Student: The target is a cupin domain protein from Negativicutes: MLEPIIRKNAFGGKGEVTLRPLLTDEQKNEKIQMYAEVTIPEGASLGIHWHRGNAESYYILAGTGLYTDDGKTYEVHASDTTYCADGHCHGLENTGDGDLKFMALIIPS

The starting binder is an antibody Fv: VH: QVQLVQSGAEVKKPGSSVKVSCKASGGFSIDDGIHWVRQAPGQGLEWIGRILPYNDDTNYNQKFKGRATITADKSTSTAYMELSSLRSEDTAVYYCARKLIVRGRIFYYWGQGTLVTVSS VL: QIQLTQSPSSLSASVGDRVTITCSASSSVYNIYWYQQKPGKAPKAWIYFTNNLLSGVPSRFSGSGSGTDYTLTISSLQPEDFATYYCQQTNGKVRTFGGGTKVEIK

Modelled complex:
Amino acid sequence: MLEPIIRKNAFGGKGEVTLRPLLTDEQKNEKIQMYAEVTIPEGASLGIHWHRGNAESYYILAGTGLYTDDGKTYEVHASDTTYCADGHCHGLENTGDGDLKFMALIIPS
Amino acid sequence: QVQLVQSGAEVKKPGSSVKVSCKASGGFSIDDGIHWVRQAPGQGLEWIGRILPYNDDTNYNQKFKGRATITADKSTSTAYMELSSLRSEDTAVYYCARKLIVRGRIFYYWGQGTLVTVSS
Amino acid sequence: QIQLTQSPSSLSASVGDRVTITCSASSSVYNIYWYQQKPGKAPKAWIYFTNNLLSGVPSRFSGSGSGTDYTLTISSLQPEDFATYYCQQTNGKVRTFGGGTKVEIK
Repeated sequence: MLEPIIRKNAFGGKGEVTLRPLLTDEQKNEKIQMYAEVTIPEGASLGIHWHRGNAESYYILAGTGLYTDDGKTYEVHASDTTYCADGHCHGLENTGDGDLKFMALIIPS
Repeated sequence: QVQLVQSGAEVKKPGSSVKVSCKASGGFSIDDGIHWVRQAPGQGLEWIGRILPYNDDTNYNQKFKGRATITADKSTSTAYMELSSLRSEDTAVYYCARKLIVRGRIFYYWGQGTLVTVSS
Repeated sequence: QIQLTQSPSSLSASVGDRVTITCSASSSVYNIYWYQQKPGKAPKAWIYFTNNLLSGVPSRFSGSGSGTDYTLTISSLQPEDFATYYCQQTNGKVRTFGGGTKVEIK
């Protein structure tokens, strides 16, 4: 099991977000930049951030969030999928009770 | 249909404890907790804390840590809030509340309230 | 913990008046939620995500603001709008309410 990473005020967001990497560098084999389980605690967030040279998808495992997609917002719940393409921005706020958990996948362009 | 039904009014002496119940008639939400909010006579709303019934995870307003205990019984779909070492300023209407699965964190469902009077 | 200051604490206005209630946060928040409460009743959900009305809330109500400064506006006050209005923030694990604004109809 890979060690979790704590991100304080990630991308200008609130609180501390935990990333649990799921793949070693060898397993990513230059084709996957990141594959991690991410936890946003109650009332915390990932700030708005741009993707440059890569794209990112979230798959929501549990909880409720407010997702920002190039300035447009909508709520996300378990089993929802998001996608932020290269050259675009997104962010995610936990709007539920308890943790917001999701899988994050970053792929190089 | 979700309905939160609370136990009846209580009169307590200073130094004692009170335990207020809140039954969720449609059962507990998998995603959303049961929150407790109080209101002293003529005063504003004060959040006490909440429980996630499926894993018993709790969060408390720091003001009430050490005195408030929130629990849930999944078999009866009933949450409880116990407040110990009661003082006269704990006289208030105690509400349980729950948010919708959507629309952020707004408390949409409220119990009818339970008046707790602390007097000697 | 983020503190919310509502202003004014009370006001009196005539039917048809425009009423504005403010809610100021001690530090930046993402959104403010509003509740209406009538005497002897539990609060009612009124506005979510700063500016979205709950179902059944009259269109004369609106919310606005960002950062630390938020408002609830009643464009044309009606007799049934007599109530106390509370703002709420939900950043972090703790919920915080403003002190309330009592609206009285003259």

How does it sit on the target?

Tutor: Every structure and outcome here is a prediction, with no experiment behind it. H: and L: mark the binder's heavy and light chains, each numbered sequentially; target residues have no prefix.

The acidic loop residues E42 and D97 meet both chains. H:R50 and H:R105 form salt bridges with E42, and L:R95 bridges to both. The CDR-H3 backbone hydrogen-bonds to E75 and H77. L:F49 rests against L66, E75 and T95, and L:Y30 against K14, S45 and E93.

Student: In CDR-H1, the backbone of H:G33 hydrogen-bonds to D97. Does H:G33→K enhance binding?

Tutor: No, predicted binding falls sharply, and the mutant has no reliable pose. Lysine's charge suits D97, but there may be no room for its side chain.

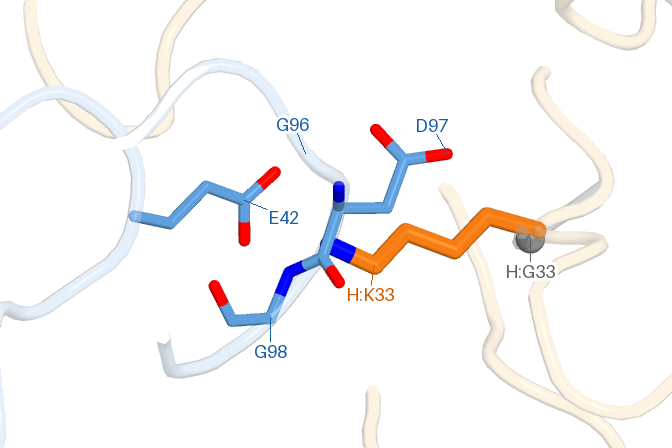
H:G33→K laid onto the earlier pose near E42, G96, D97 and G98, with old side chains gray, new ones orange and target residues blue. The close-ups each come from a single predicted structure, whose polar contacts are dashed; the text counts only contacts that most of the models share.

Student: H:R105 in CDR-H3 pairs with E42, lies against T95 and hydrogen-bonds to the G96 backbone. Does H:R105→S send binding up, down or leave it flat?

Tutor: Far down, by prediction. No convincing complex forms, probably because serine is uncharged and too short to reach those partners.

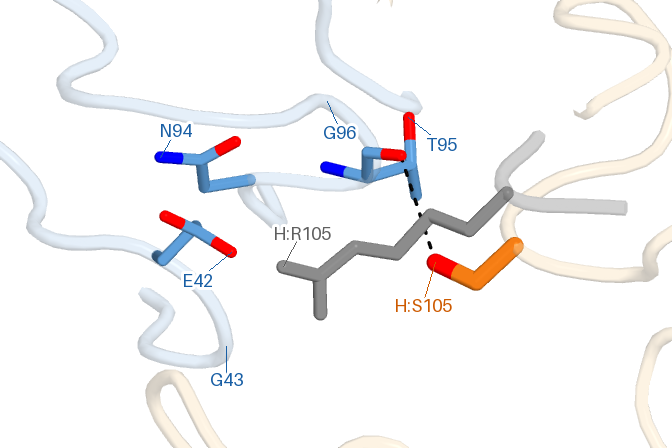
H:R105→S with E42, G43, N94, T95 and G96.

Student: H:H35 touches and hydrogen-bonds to D97, while L:F49 in CDR-L2 covers L66, E75 and T95. Is the target held more firmly with H:H35→K plus L:F49→R?

Tutor: No, much less firmly in the model. The pose becomes uncertain. Losing either histidine's fit or the aromatic packing could be responsible.

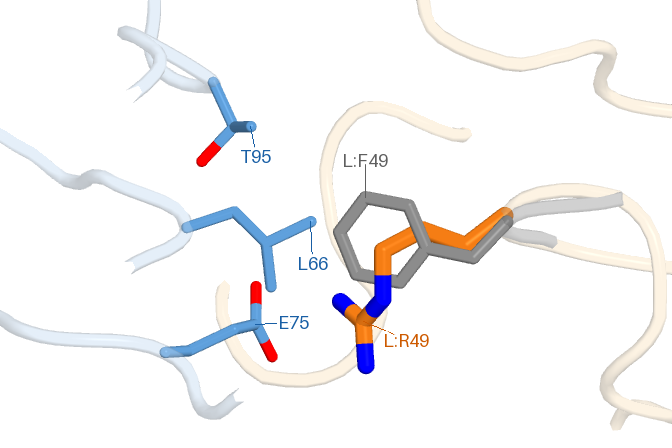
L:F49→R laid onto the earlier pose beside L66, E75 and T95.

Student: L:T90 in CDR-L3 only grazes G43. Is L:T90→G enhancing, neutral or detrimental?

Tutor: Enhancing, as predicted, so this mutant becomes the incumbent, the design that further replacements build on. The glycine has no steady target contact, and H:H35 stops packing against D97. The contacts don't explain the gain.

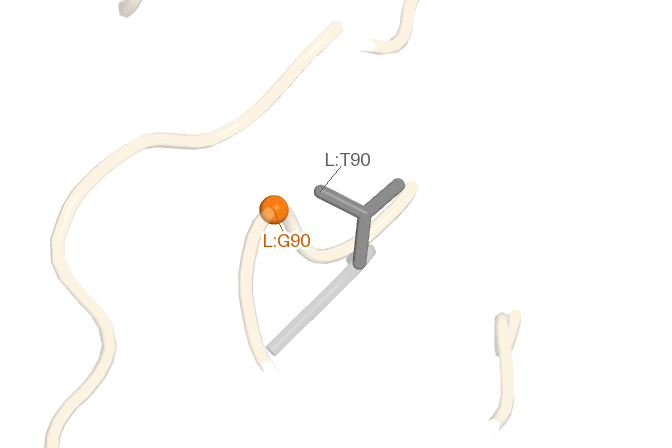
L:T90→G, with no target residue close enough to draw.

Student: Its neighbor L:N91 brushes K14, G43 and E93. Which way does binding move with L:N91→G?

Tutor: Upward: predicted binding improves, and the replacement is kept. Only a light touch on G43 remains. Glycine may help the loop settle where the L:G92 backbone bonds to G43.

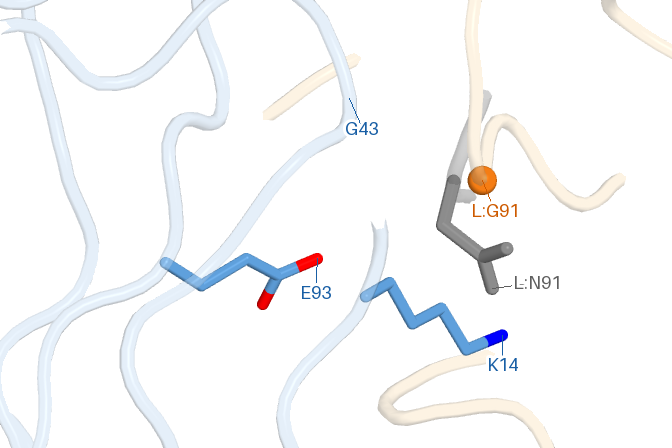
L:N91→G with K14, G43 and E93.

Student: In the incumbent, H:I101 of CDR-H3 just skims T64 and H77. Does H:I101→G enhance binding?

Tutor: No, computed binding is about the same, and the incumbent stays. The glycine backbone hydrogen-bonds to H77, and the isoleucine side chain seems dispensable.

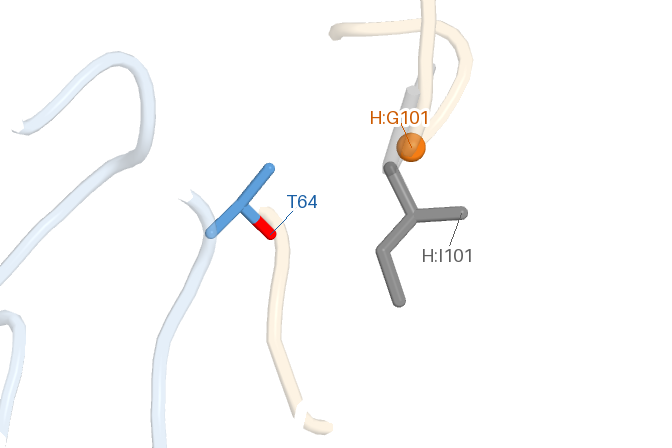
H:I101→G beside T64.

Student: H:V102 makes only glancing contact with E75 and H77. With H:I101→G and H:V102→L together, is binding up, down or flat?

Tutor: Up in the prediction, and both are carried forward. H:L102 nestles against T64, E75 and H77, H:G101 grazes T64, and H:R105 loses its bridge to E42. Since the glycine alone changes little, leucine's longer reach probably supplies the gain, perhaps helped by its flexible neighbor.

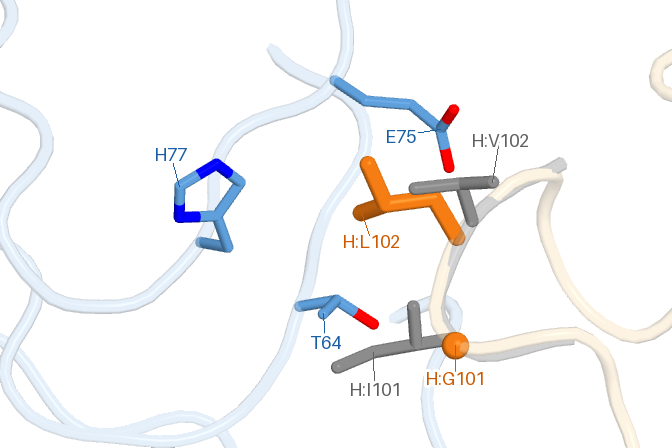
H:V102→L and H:I101→G with T64, E75 and H77.

Student: H:G104 bonds to the strand residue E75 through its backbone. Does H:G104→S hold the target more firmly?

Tutor: No, the expected hold is far weaker, with no dependable pose. This spot may need glycine's small size or its unusual backbone angles.

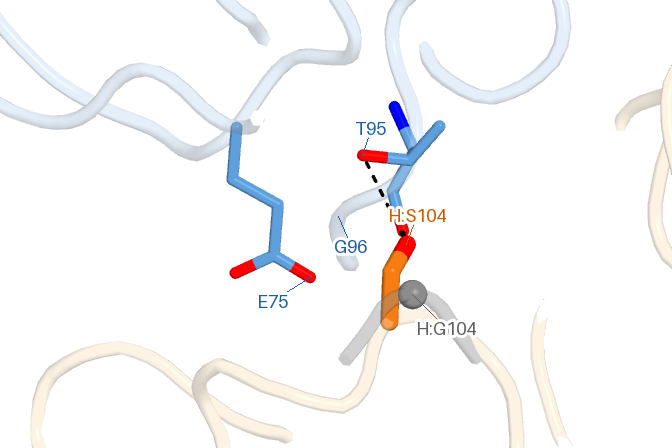
H:G104→S with E75, T95 and G96.

Student: L:R95 in CDR-L3 forms salt bridges with E42 and D97. How would you classify L:R95→G?

Tutor: Severely detrimental to predicted affinity. The binder finds no settled placement, presumably because glycine leaves both carboxylates without their shared positive partner.

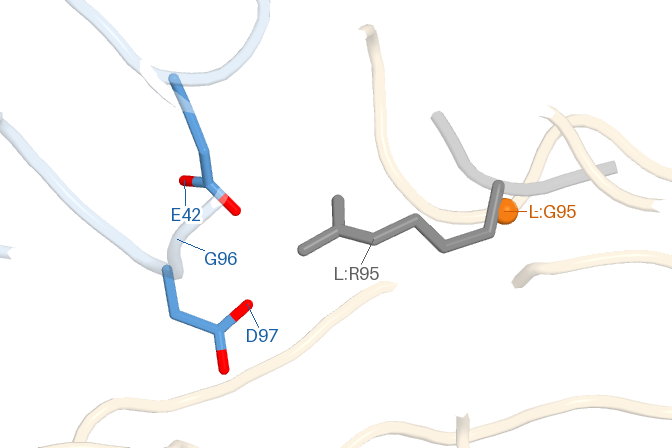
L:R95→G with E42, G96 and D97.

Student: H:L102 now lies against T64, E75 and H77. In which direction does H:L102→N take binding?

Tutor: Steeply downward, in the model. The asparagine backbone bonds to E75, H:R105 regains its E42 bridge, and H:H35 and H:K99 pack against D97 and G96 respectively. However, H:R103 loses its backbone bond to E75, and L:F49 its packing with T95. The new contacts apparently cannot make up for these and for leucine's nonpolar fit.

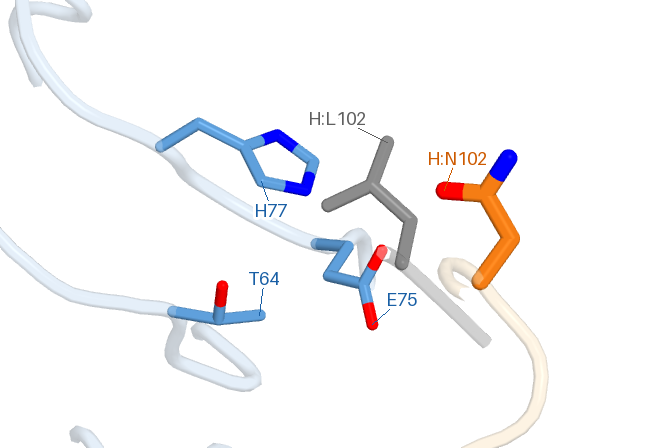
H:L102→N with T64, E75 and H77.

Student: H:D32 sits near the like-charged D97, to which the H:G33 backbone bonds. Does H:D32→R with H:G33→P enhance binding?

Tutor: No, it greatly reduces predicted binding and leaves no trustworthy pose. Proline lacks a backbone NH and may break that bond, masking any benefit from reversing the charge, but the two effects cannot be separated.

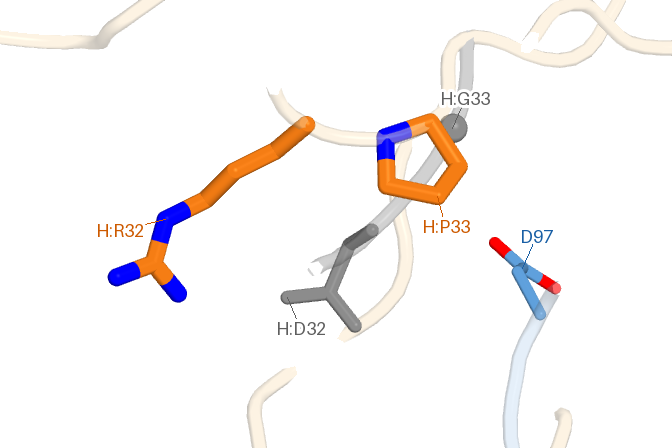
H:D32→R and H:G33→P laid onto the earlier pose near D97.

Student: H:G104 bonds to E75, and H:R105 still bonds to the G96 backbone. Up, down or flat for H:G104→R with H:R105→I?

Tutor: Down, by a wide computed margin. No clear binding arrangement emerges. Arginine may crowd the glycine's space, while isoleucine's side chain cannot hydrogen-bond.

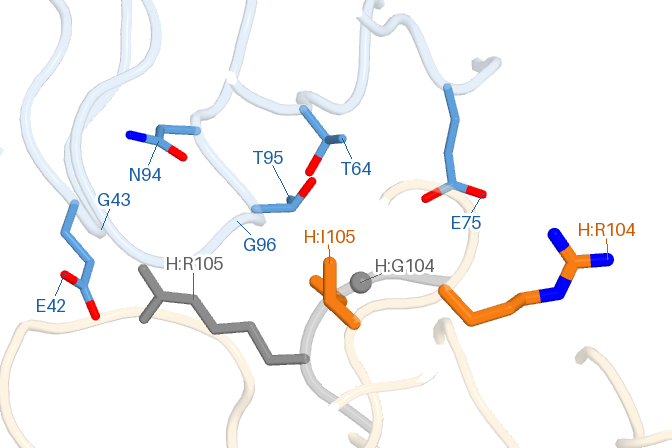
H:G104→R and H:R105→I laid onto the earlier pose near E42, E75, T95 and G96.

Student: Suppose H:L102→I, at the T64, E75 and H77 patch, accompanies H:R105→I, at G96. Is the target bound more firmly?

Tutor: No, far less firmly by prediction, and the docking is unreliable. Isoleucine branches closer to the backbone than leucine and might fit poorly, though losing the arginine could suffice.

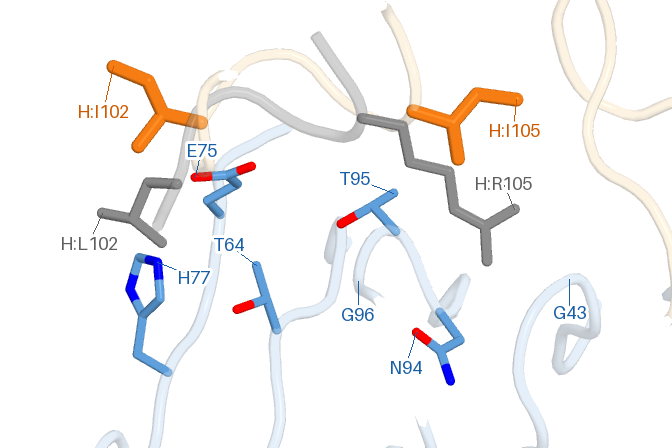
H:L102→I and H:R105→I with T64, E75, H77, T95 and G96.

Student: How does H:R105→N with L:R95→Y classify, changing both the G96 partner and the bridge to E42 and D97?

Tutor: As strongly detrimental to modelled affinity. There is no credible pose. Both new side chains can hydrogen-bond, but this acidic surface likely needs positive charge.

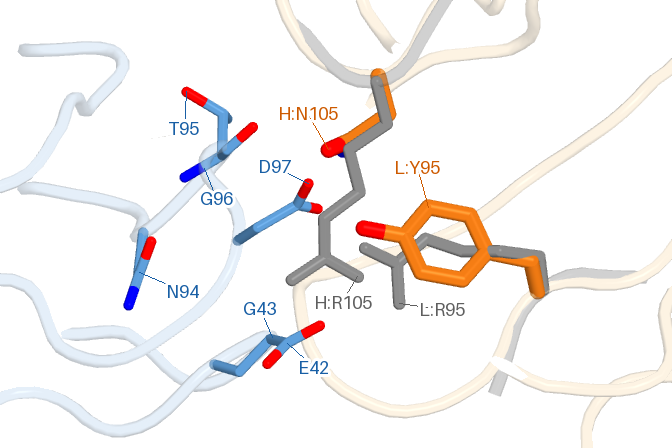
H:R105→N and L:R95→Y laid onto the earlier pose near E42, G96 and D97.

Student: Which way does binding go if only the G96 partner changes, with H:R105→I?

Tutor: Downward: predicted binding deteriorates badly, with no secure pose. This replacement alone could therefore account for both double mutants containing it. Even without its salt bridge, arginine's reach and charge appear important.

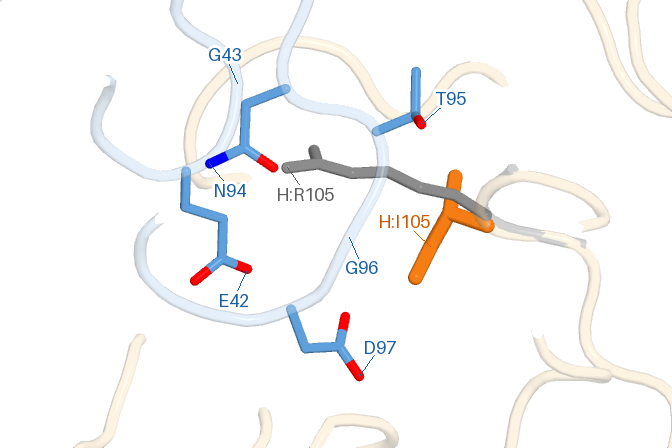
H:R105→I laid onto the earlier pose near E42, T95, G96 and D97.

Student: H:R50 in CDR-H2 pairs with E42. Does H:R50→S enhance binding?

Tutor: No, expected binding drops heavily. The complex is poorly defined, suggesting that L:R95 cannot anchor E42 without this second salt bridge.

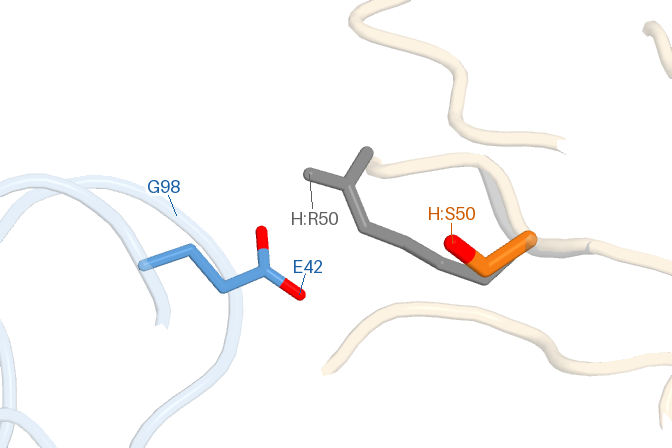
H:R50→S laid onto the earlier pose near E42 and G98.

Student: Back at the leucine covering T64, E75 and H77, is H:L102→P up, down or flat?

Tutor: Far down in the prediction. Proline only brushes E75 and H77. Its compact ring probably falls short of the patch and may constrain the loop.

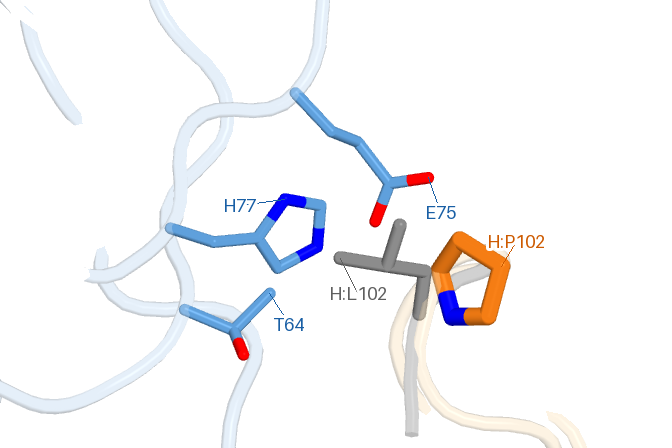
H:L102→P with T64, E75 and H77.

Student: L:F49 presses against L66, E75 and T95. Does L:F49→Y hold the target more firmly than the incumbent?

Tutor: No, less firmly in the model, though the loss is milder than the others. Tyrosine keeps the packing and adds hydrogen bonds to E75 and T95, so contacts alone don't explain it. Those bonds may not repay the cost of stripping water from the hydroxyl.

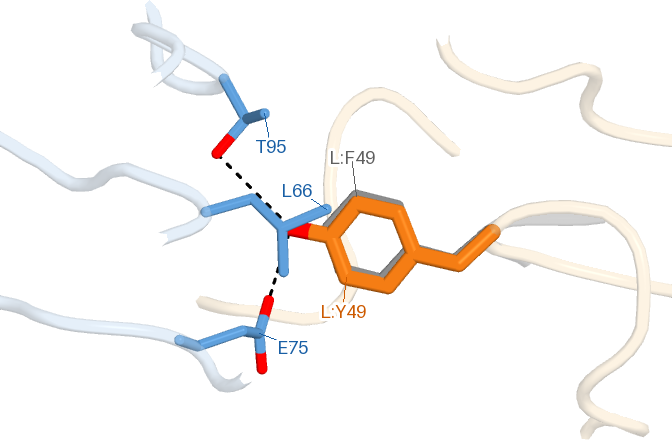
L:F49→Y with L66, E75 and T95.

Student: Which design comes out best overall?

Tutor: The one carrying L:T90→G, L:N91→G, H:I101→G and H:V102→L. Its interface is confidently modelled, and its predicted binding is far better than the starting design's. Its sequence is: VH: QVQLVQSGAEVKKPGSSVKVSCKASGGFSIDDGIHWVRQAPGQGLEWIGRILPYNDDTNYNQKFKGRATITADKSTSTAYMELSSLRSEDTAVYYCARKLGLRGRIFYYWGQGTLVTVSS VL: QIQLTQSPSSLSASVGDRVTITCSASSSVYNIYWYQQKPGKAPKAWIYFTNNLLSGVPSRFSGSGSGTDYTLTISSLQPEDFATYYCQQGGGKVRTFGGGTKVEIK

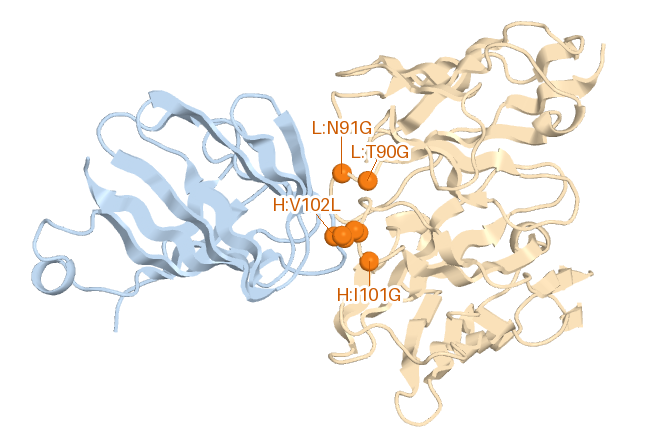
The whole final complex, with the target pale blue, the binder pale orange and side chains that differ from the start as orange spheres.

Student: What does this target want from a binder?

Tutor: The predictions favor arginines around the acidic loops: H:R50 at E42, L:R95 between E42 and D97, and H:R105 at the G96 backbone. On the surface around E75 they favor nonpolar packing, with leucine at H:102 and phenylalanine at L:49. Glycine is preferred at H:33 and H:104, where the backbone makes the bond, and at L:90 and L:91, where the original residues hardly engage the target.

They argue against removing those arginines, adding side chains at H:33 or H:104, or putting asparagine or proline at H:102. An extra hydrogen bond, as tyrosine at L:49 shows, does not guarantee better predicted binding.